Target, a bacterial thioredoxin: MGNFATDVTDAAFESNVLGSDKPVLVDFWAEWCGPCRMIAPSVEAVAEEFKGRASFYKMNVDENPVVPDKFGIRGIPTLILFKGGVEQERIVGAVSREAIAKVVGKYAGTAEAAA

Starting binder, a nanobody: EVQLLESGGGLVQPGGSLRLSCAASGRTFSLYTMAWFRQAPGKERELVSEISTDGSTYYADSVKGRFTISRDNSKNTLYLQMNSLKPEDTAVYYCNARNTTVEVTFFYWGQGTLVTVSS

This is the structural model for those sequences.
């Protein structure tokens, strides 16, 4: 079904997301969240489109309480774009594949061709 | 916003019983799906039981037949009756409230109440 957006935990968040030399999109979700399931195919499709130019993770908020609390996440799905270890932009709620790609494209453009 | 406050945790011997309460304040309690989660040391937080707005319930296999979730909308309170407690039920128990719109699910957590089952 897709493996371009991979799971991330509280323990791995700093190294994998904040420490990345690429833009990183994190999809915050939970099993009980219908809208999260609605956008999952779109997140995976964007992850495939931007392979090599941005990294994509998903974090289950039931299993990982620390990071979602630190970023004040009270509604899901929430997509946060990180670059340089800093939150750049967030989307709260189900949105189109095109809206997700537009946000990622803003940050994933030109610097990552050599990777 | 919704604030959730758990109570009723404590130390109990195996085979014993406890009743947890979660007092909710803020928005209308009756519109929320309510749940209990628990987190044992070194483990991920897991769903224990859930009660929907229409009264439908769910129980994790590990607690079926021993735990009963209920809600009292007039008191804005969620309950978990825990019977036949086992050492593996030892955890911090968290109250959870969720409300889903078309595009987003909002959620709220309480601070947790510790349940220790030990002889």
């Amino acid at each position: 079904m897709g493996n371009f957006a991979t799971d991330v935990t509280d323990a791995a968040f700093e190294s994998n997301v904040l420490g990345s030399d690429k833009p990183v999109l994190v999809d915050f979700w939970a099993e009980w969240c219908g809208p999260c399931r609605m956008i999952a195919p779109s997140v995976e499709a964007v992850a495939e489109e931007f392979k090599g130019r941005a990294s994509f993770y998903k974090m289950n908020v039931d299993e990982n309480p620390v990071v979602p609390d630190k970023f004040g996440i009270r509604g899901i799905p929430t997509l946060i774009l990180f670059k340089g270890g800093v939150e750049q932009e967030r989307i709260v709620g189900a949105v189109s594949r095109e809206a997700i790609a537009k946000v990622v494209g803003k940050y994933a453009g030109t610097a990552e061709a050599a990777a | 916003e919704v604030q959730l406050l758990e109570s009723g945790g404590g130390l109990v011997q195996p085979g014993g019983s406890l009743r947890l309460s979660c007092a909710a304040s803020g928005r209308t309690f009756s519109l929320y799906t309510m749940a209990w989660f628990r987190q044992a040391p070194g483990k991920e937080r897991e769903l224990v039981s859930e009660i929907s707005t229409d009264g439908s319930t769910y129980y994790a296999d590990s607690v079926k037949g021993r735990f009963t979730i209920s809600r009292d909308n007039s008191k804005n309170t969620l309950y978990l009756q825990m019977n036949s407690l086992k050492p593996e039920d030892t955890a911090v128990y968290y109250c959870n409230a969720r409300n889903t719109t078309v595009e987003v699910t909002f959620f709220y957590w309480g601070q947790g109440t510790l349940v220790t089952v030990s002889s």

The site centres on the target's Trp32, Cys33, Gly34 and Pro35 and its Ile73–Pro77 loop, flanked by Met38, Val92–Ala94 and the Val61–Glu63 region. The binder's CDR3 runs along the Ile73–Pro77 loop, sharing backbone hydrogen bonds with it, while its framework meets target Asp62 and Glu63. Numbering is sequential along each chain, with no antibody scheme, and every edit is to the binder. All structures and binding changes here are a computer model's predictions, not measurements.

Q: What does p.Arg98Phe/p.Phe106Met do to the starting design?

A: It is predicted to diminish binding greatly. In the starting binder, Arg98 rests against target Trp32 and Phe106 covers target Gly75. The mutant loses a positive charge at one position and a flat ring at the other. It cannot be placed reliably on the target, so its contacts offer no explanation, and it is dropped.

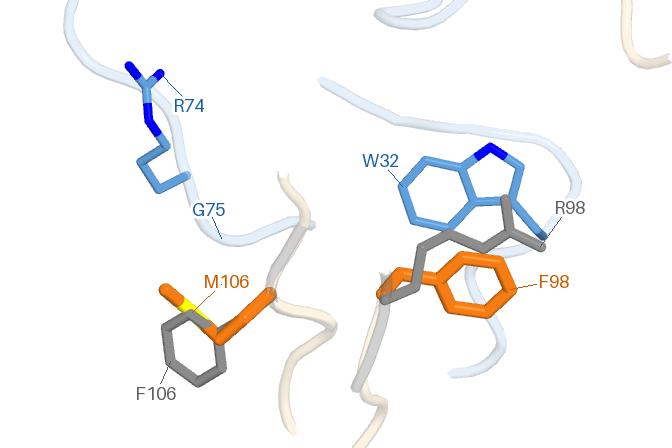
The p.Arg98Phe/p.Phe106Met edits beside target Trp32, Arg74 and Gly75, with old side chains gray, new ones orange and target residues blue. Dashes in these pictures mark polar contacts in a single prediction; the text goes by what most predictions agree on, which may be fewer bonds.

Q: How does p.Arg98Tyr/p.Thr101Ser compare with the starting design?

A: It is a poorer predicted binder. Binder Thr101 only grazes target Pro35, and serine removes just a methyl group. Tyrosine replaces a flexible cation that may interact favorably with the ring of target Trp32. That is only a possible cause, since the mutant's pose is uncertain. The starting design stays.

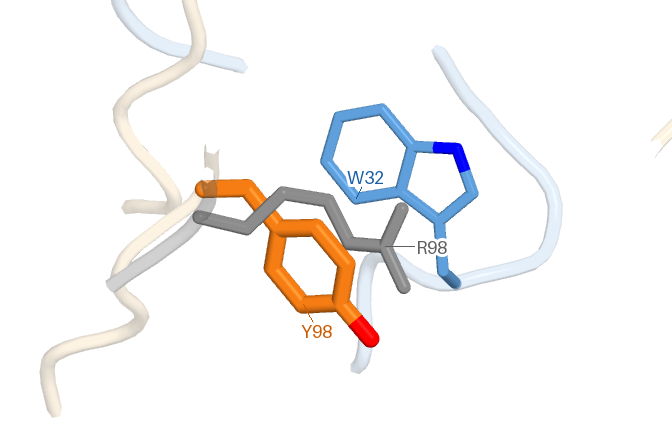
The p.Arg98Tyr edit beside target Trp32.

Q: What follows from p.Val102Pro/p.Glu103Asn?

A: The pair is predicted to boost binding, and becomes the best design so far. Binder Pro102 brushes target Pro35 and Met38 as valine did, and Asn103 keeps the backbone hydrogen bond to target Ala94. These unchanged contacts do not explain the gain. Proline may stiffen the loop, or shedding a negative charge may help.

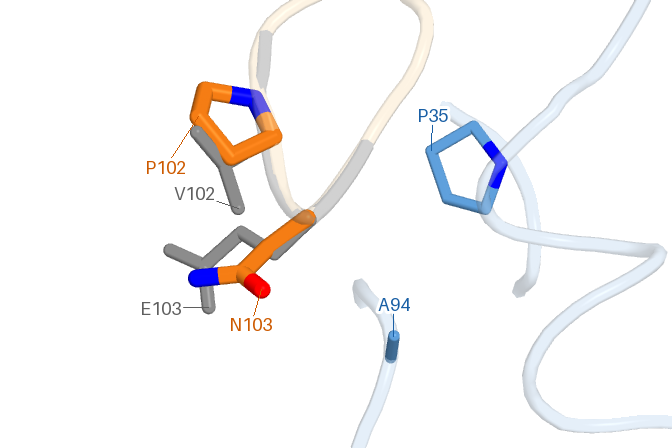
The p.Val102Pro/p.Glu103Asn edits near target Pro35 and Ala94.

Q: Starting from that design, how does p.Arg98His/p.Phe106Leu fare?

A: The mutant is far less likely to bind, by the model, and is set aside. Histidine offers target Trp32 a shorter, mostly neutral side chain, while leucine offers target Gly75 a branched group instead of a ring. No dependable arrangement emerges, so neither edit can be singled out.

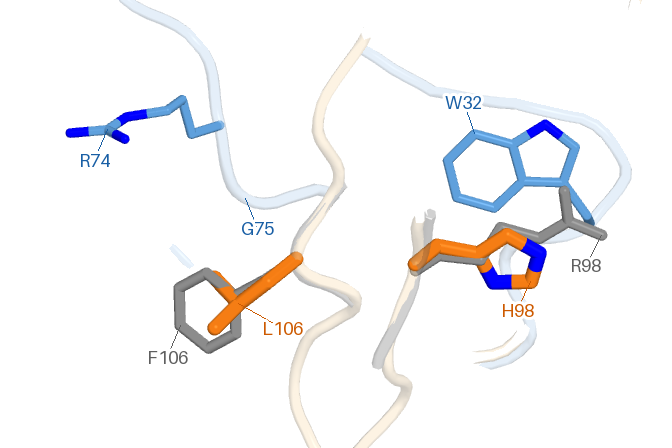
The p.Arg98His/p.Phe106Leu edits with target Trp32, Arg74 and Gly75.

Q: What is the effect of p.Pro102Lys/p.Phe106Arg?

A: It is predicted to be severely damaging, and is not kept. Positive charges replace the binder's light touch on target Pro35 and Met38 and its ring on target Gly75. Arginine might be repelled by nearby target Arg74, and lysine gives up proline's rigidity, but without a trustworthy pose both ideas remain conjecture.

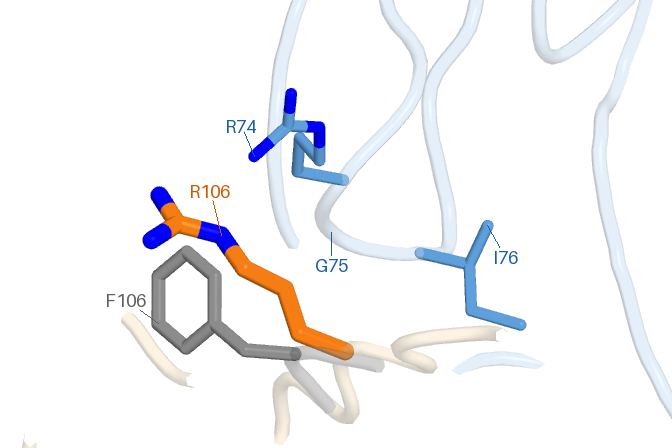
The p.Phe106Arg edit, with the mutant laid onto the earlier design's pose, beside target Arg74, Gly75 and Ile76.

Q: Where does p.Tyr58Lys/p.Thr105Ala lead?

A: To a better predicted binder, and both edits are carried forward. Binder position 58, in CDR2, makes no lasting target contact either way. Ala105 keeps threonine's contact with target Trp32 and its backbone bond to Ile76, and now also meets Cys33. Binder Asn103 gains target Gly93, while binder Phe107 loses target Gly75. A smaller side chain may let the loop sit closer, though Lys58 could contribute indirectly.

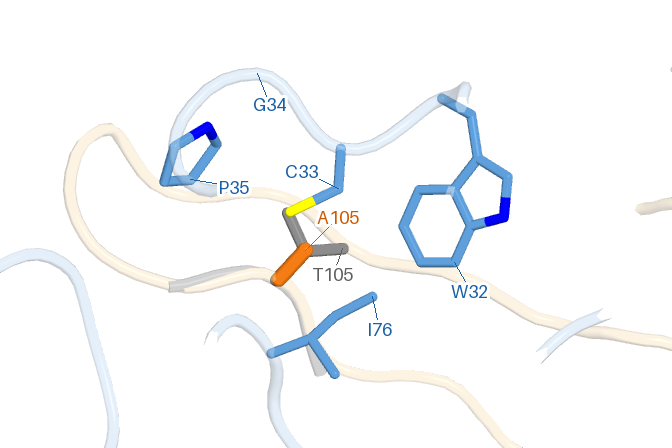
The p.Thr105Ala edit among target Trp32, Cys33, Pro35 and Ile76.

Q: What happens with p.Arg98His/p.Thr100Asn?

A: The edits are predicted to be tolerated, with binding about level, so the best design so far stands. Binder His98 still lies against target Trp32. Asn100 trades threonine's contact with target Pro35 for hydrogen bonds to the backbone of Trp32 and Gly34. The edits may offset each other, or both may matter little.

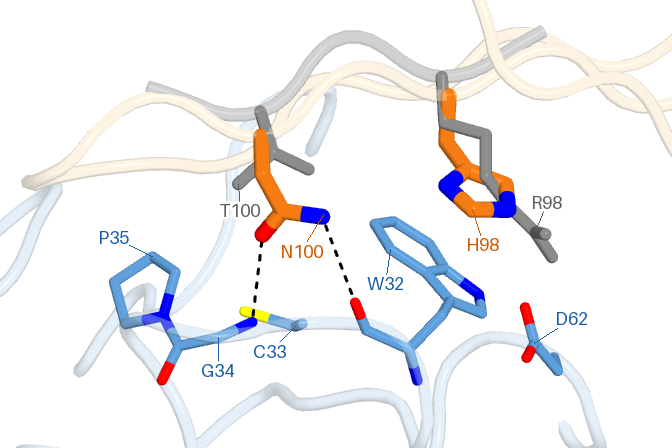
The p.Arg98His/p.Thr100Asn edits near target Trp32, Gly34 and Pro35.

Q: How does the model judge p.Arg98Tyr/p.Phe106Met?

A: As a much poorer predicted binder, which is discarded. The binder residues that touch target Trp32 and Gly75 are again replaced together, and the model finds no convincing placement. The result echoes p.Arg98Phe/p.Phe106Met without revealing which position matters more.

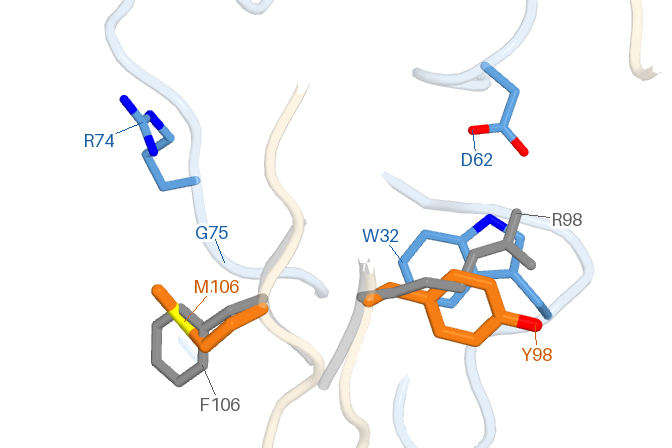
The p.Arg98Tyr/p.Phe106Met edits with target Trp32, Asp62, Arg74 and Gly75.

Q: What comes of p.Thr100Asn/p.Thr101Leu?

A: It is predicted to be advantageous, and becomes the best design so far. Binder Asn100 again leaves target Pro35 to bond with the backbone of Trp32 and Gly34, a job suited to its amide. Leu101, like threonine, only skims target Pro35. Binder Asn103 loses contacts with target Gly93 and Ala94, although its backbone bond to Ala94 survives. The new hydrogen bonds plausibly help, but neither edit is tested alone.

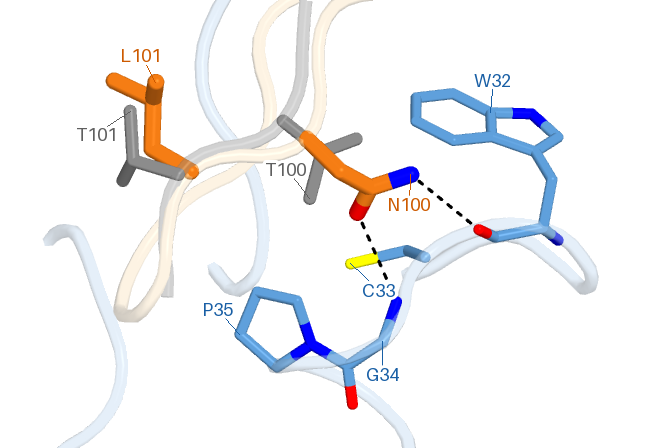
The p.Thr100Asn/p.Thr101Leu edits beside target Trp32, Gly34 and Pro35.

Q: Building on this, what does p.Asn103Phe/p.Phe106Leu do?

A: Predicted binding is essentially unchanged, and the pair is not adopted. Binder Phe103 keeps the backbone bond to target Ala94 and adds nonpolar contact with Met38 and Ala94. Leu106 merely brushes target Trp32, Arg74 and Gly75, where phenylalanine sat firmly on Gly75. A gain at one position may cancel a loss at the other.

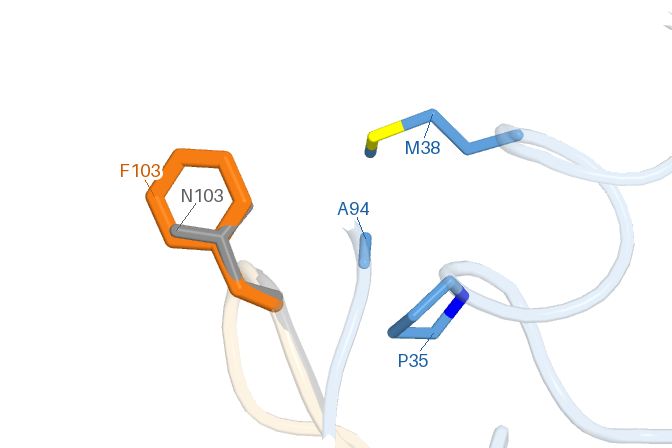
The p.Asn103Phe edit near target Pro35, Met38 and Ala94.

Q: And what does p.Asn99Arg/p.Asn103Phe do?

A: This mutant is more likely to bind, by the model, and takes over as the best design so far. Binder Phe103 again lies against target Met38 and Ala94, nonpolar partners for its ring, this time with Phe106 retained. Arg99 lightly touches target Trp32, where asparagine had no consistent contact, and binder Asn100 now leans on Trp32 too. Either edit could be responsible.

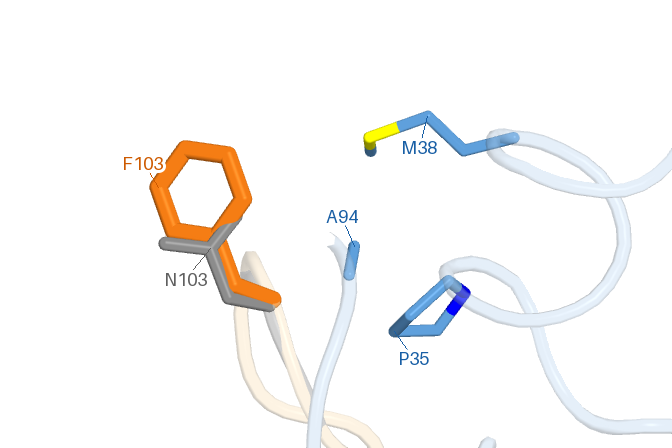
The p.Asn103Phe edit with target Pro35, Met38 and Ala94.

Q: How does p.Phe103Gln/p.Phe107Trp perform?

A: It is predicted to diminish binding sharply, and is rejected. Binder Gln103 keeps the backbone bond to target Ala94 but loses the nonpolar contacts with Met38 and Ala94. Trp107 retains phenylalanine's contacts with target Trp32, Val61, Ile73, Arg74 and Ile76 and adds Gly75, yet loses the backbone bond to Arg74. Binder Asn100 also stops leaning on target Trp32. The larger ring may push the loop out of position.

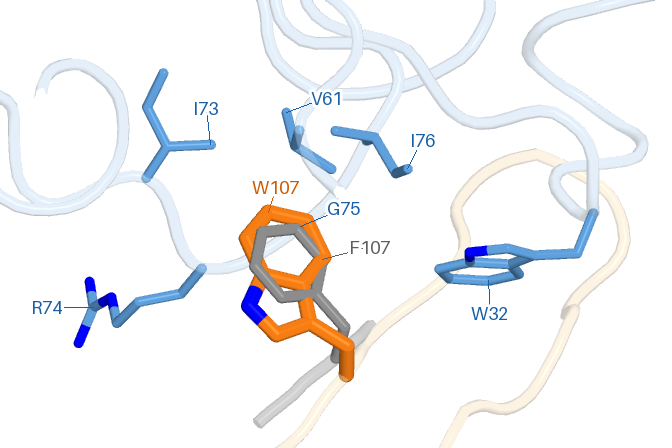
The p.Phe107Trp edit among target Trp32, Val61 and Ile73–Ile76.

Q: What does p.Val104Leu/p.Phe106His change?

A: Little overall: it is predicted to be tolerated, and the best design so far remains. Binder Leu104 keeps target Gly75 and exchanges Gly93 for Ile76 and Val92, nonpolar neighbors that suit it. His106 only glances off target Trp32, Arg74 and Gly75. Extra contact at 104 might balance the looser fit at 106.

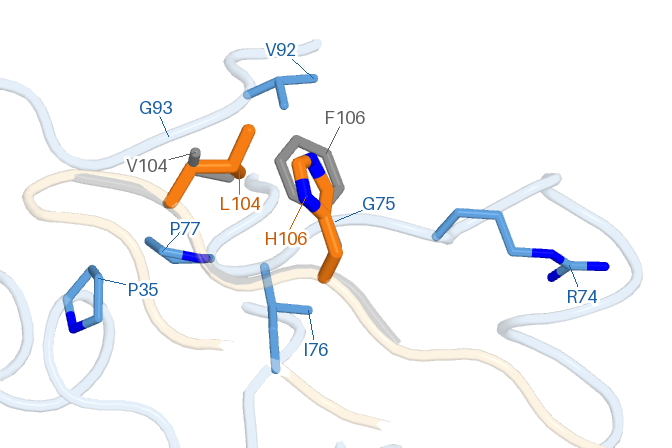
The p.Val104Leu/p.Phe106His edits near target Arg74, Gly75, Ile76, Val92 and Gly93.

Q: What is the outcome of p.Asn100Glu/p.Ala105Asn?

A: A far poorer predicted binder, which is not kept. Binder Glu100 loses the hydrogen bonds to the backbone of target Trp32 and Gly34 and only grazes Trp32. Unlike an amide, its carboxylate cannot donate to backbone carbonyls. Asn105 retains alanine's contacts and adds target Pro35, but may crowd a polar group into a snug space. Binder Arg45 also loses a backbone hydrogen bond with target Val61.

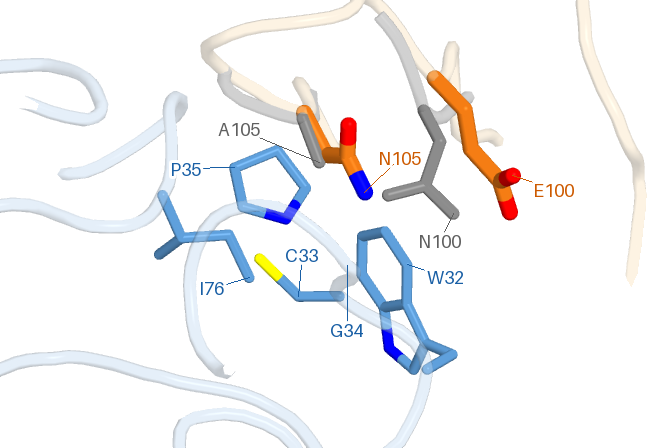
The p.Asn100Glu/p.Ala105Asn edits beside target Trp32–Pro35 and Ile76.

Q: How does p.Arg98Leu/p.Phe106Pro turn out?

A: It is predicted to be highly damaging, and is dropped. Binder Leu98 still contacts target Trp32, though without arginine's charge. Pro106 makes only slight contact with target Trp32, Arg74 and Gly75. Binder Phe107 gains target Gly75, while binder Asn100 no longer rests on target Trp32. Proline may strain the stretch between two backbone-bonded residues, though the contacts alone hardly explain so large a loss.

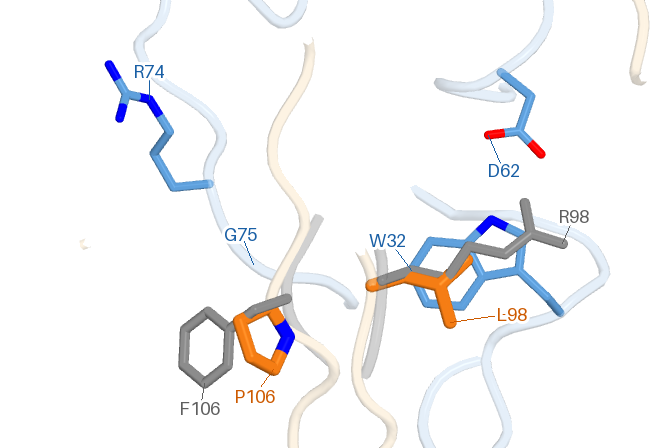
The p.Arg98Leu/p.Phe106Pro edits with target Trp32, Asp62, Arg74 and Gly75.

Q: What results from p.Arg99Met/p.Phe107Arg?

A: The mutant is much less likely to bind, by the model, and is set aside. Binder Met99 gives up the faint touch on target Trp32. Arg107 keeps target Trp32, Val61 and the backbone bond to Arg74, and adds a hydrogen bond to the Ile73 backbone. However, it loses phenylalanine's close fit against Ile73, Arg74 and Ile76. A charge probably suits this largely nonpolar pocket poorly.

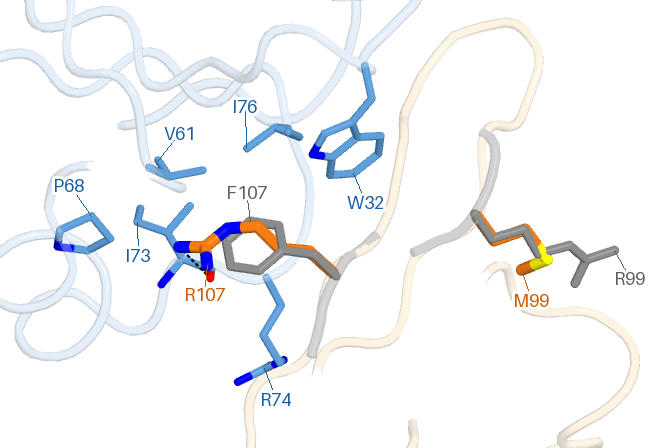
The p.Arg99Met/p.Phe107Arg edits among target Trp32, Val61, Ile73, Arg74 and Ile76.

The best design overall carries p.Tyr58Lys/p.Asn99Arg/p.Thr100Asn/p.Thr101Leu/p.Val102Pro/p.Glu103Phe/p.Thr105Ala. It is a far better predicted binder than the start, and its interface is modelled with confidence.

Its sequence: EVQLLESGGGLVQPGGSLRLSCAASGRTFSLYTMAWFRQAPGKERELVSEISTDGSTKYADSVKGRFTISRDNSKNTLYLQMNSLKPEDTAVYYCNARRNLPFVAFFYWGQGTLVTVSS

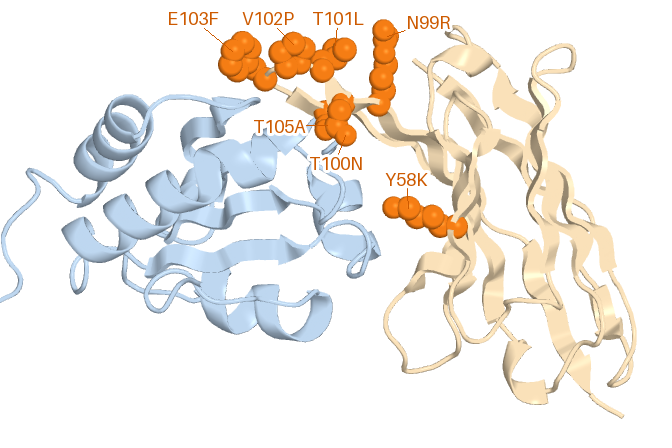
The whole final complex, with the target pale blue, the binder pale orange and side chains that differ from the start as orange spheres.

On this thioredoxin, the predictions favor a CDR3 whose backbone bonds to target Ala94, Ile76 and Arg74 through binder positions 103, 105 and 107. They favor phenylalanine at 107 in the pocket beside target Trp32, a small residue at 105 against Trp32 and Cys33, and an amide at 100 for the Trp32 and Gly34 backbone. A nonpolar ring at 103 suits target Met38 and Ala94, and valine or leucine fits at 104. Around this core, binder Phe37 and Arg45 engage the target's Asp62 region, and binder Glu1 forms a salt bridge with target Arg74.

Binder Arg98 and Phe106 are best retained: each can be replaced in some pairings, but every mutant changing both is predicted to bind far worse. The predictions also argue against tryptophan or arginine at 107, arginine or proline at 106, and glutamate at 100 together with asparagine at 105. Because the edits all come in pairs, these single-position preferences remain inferences.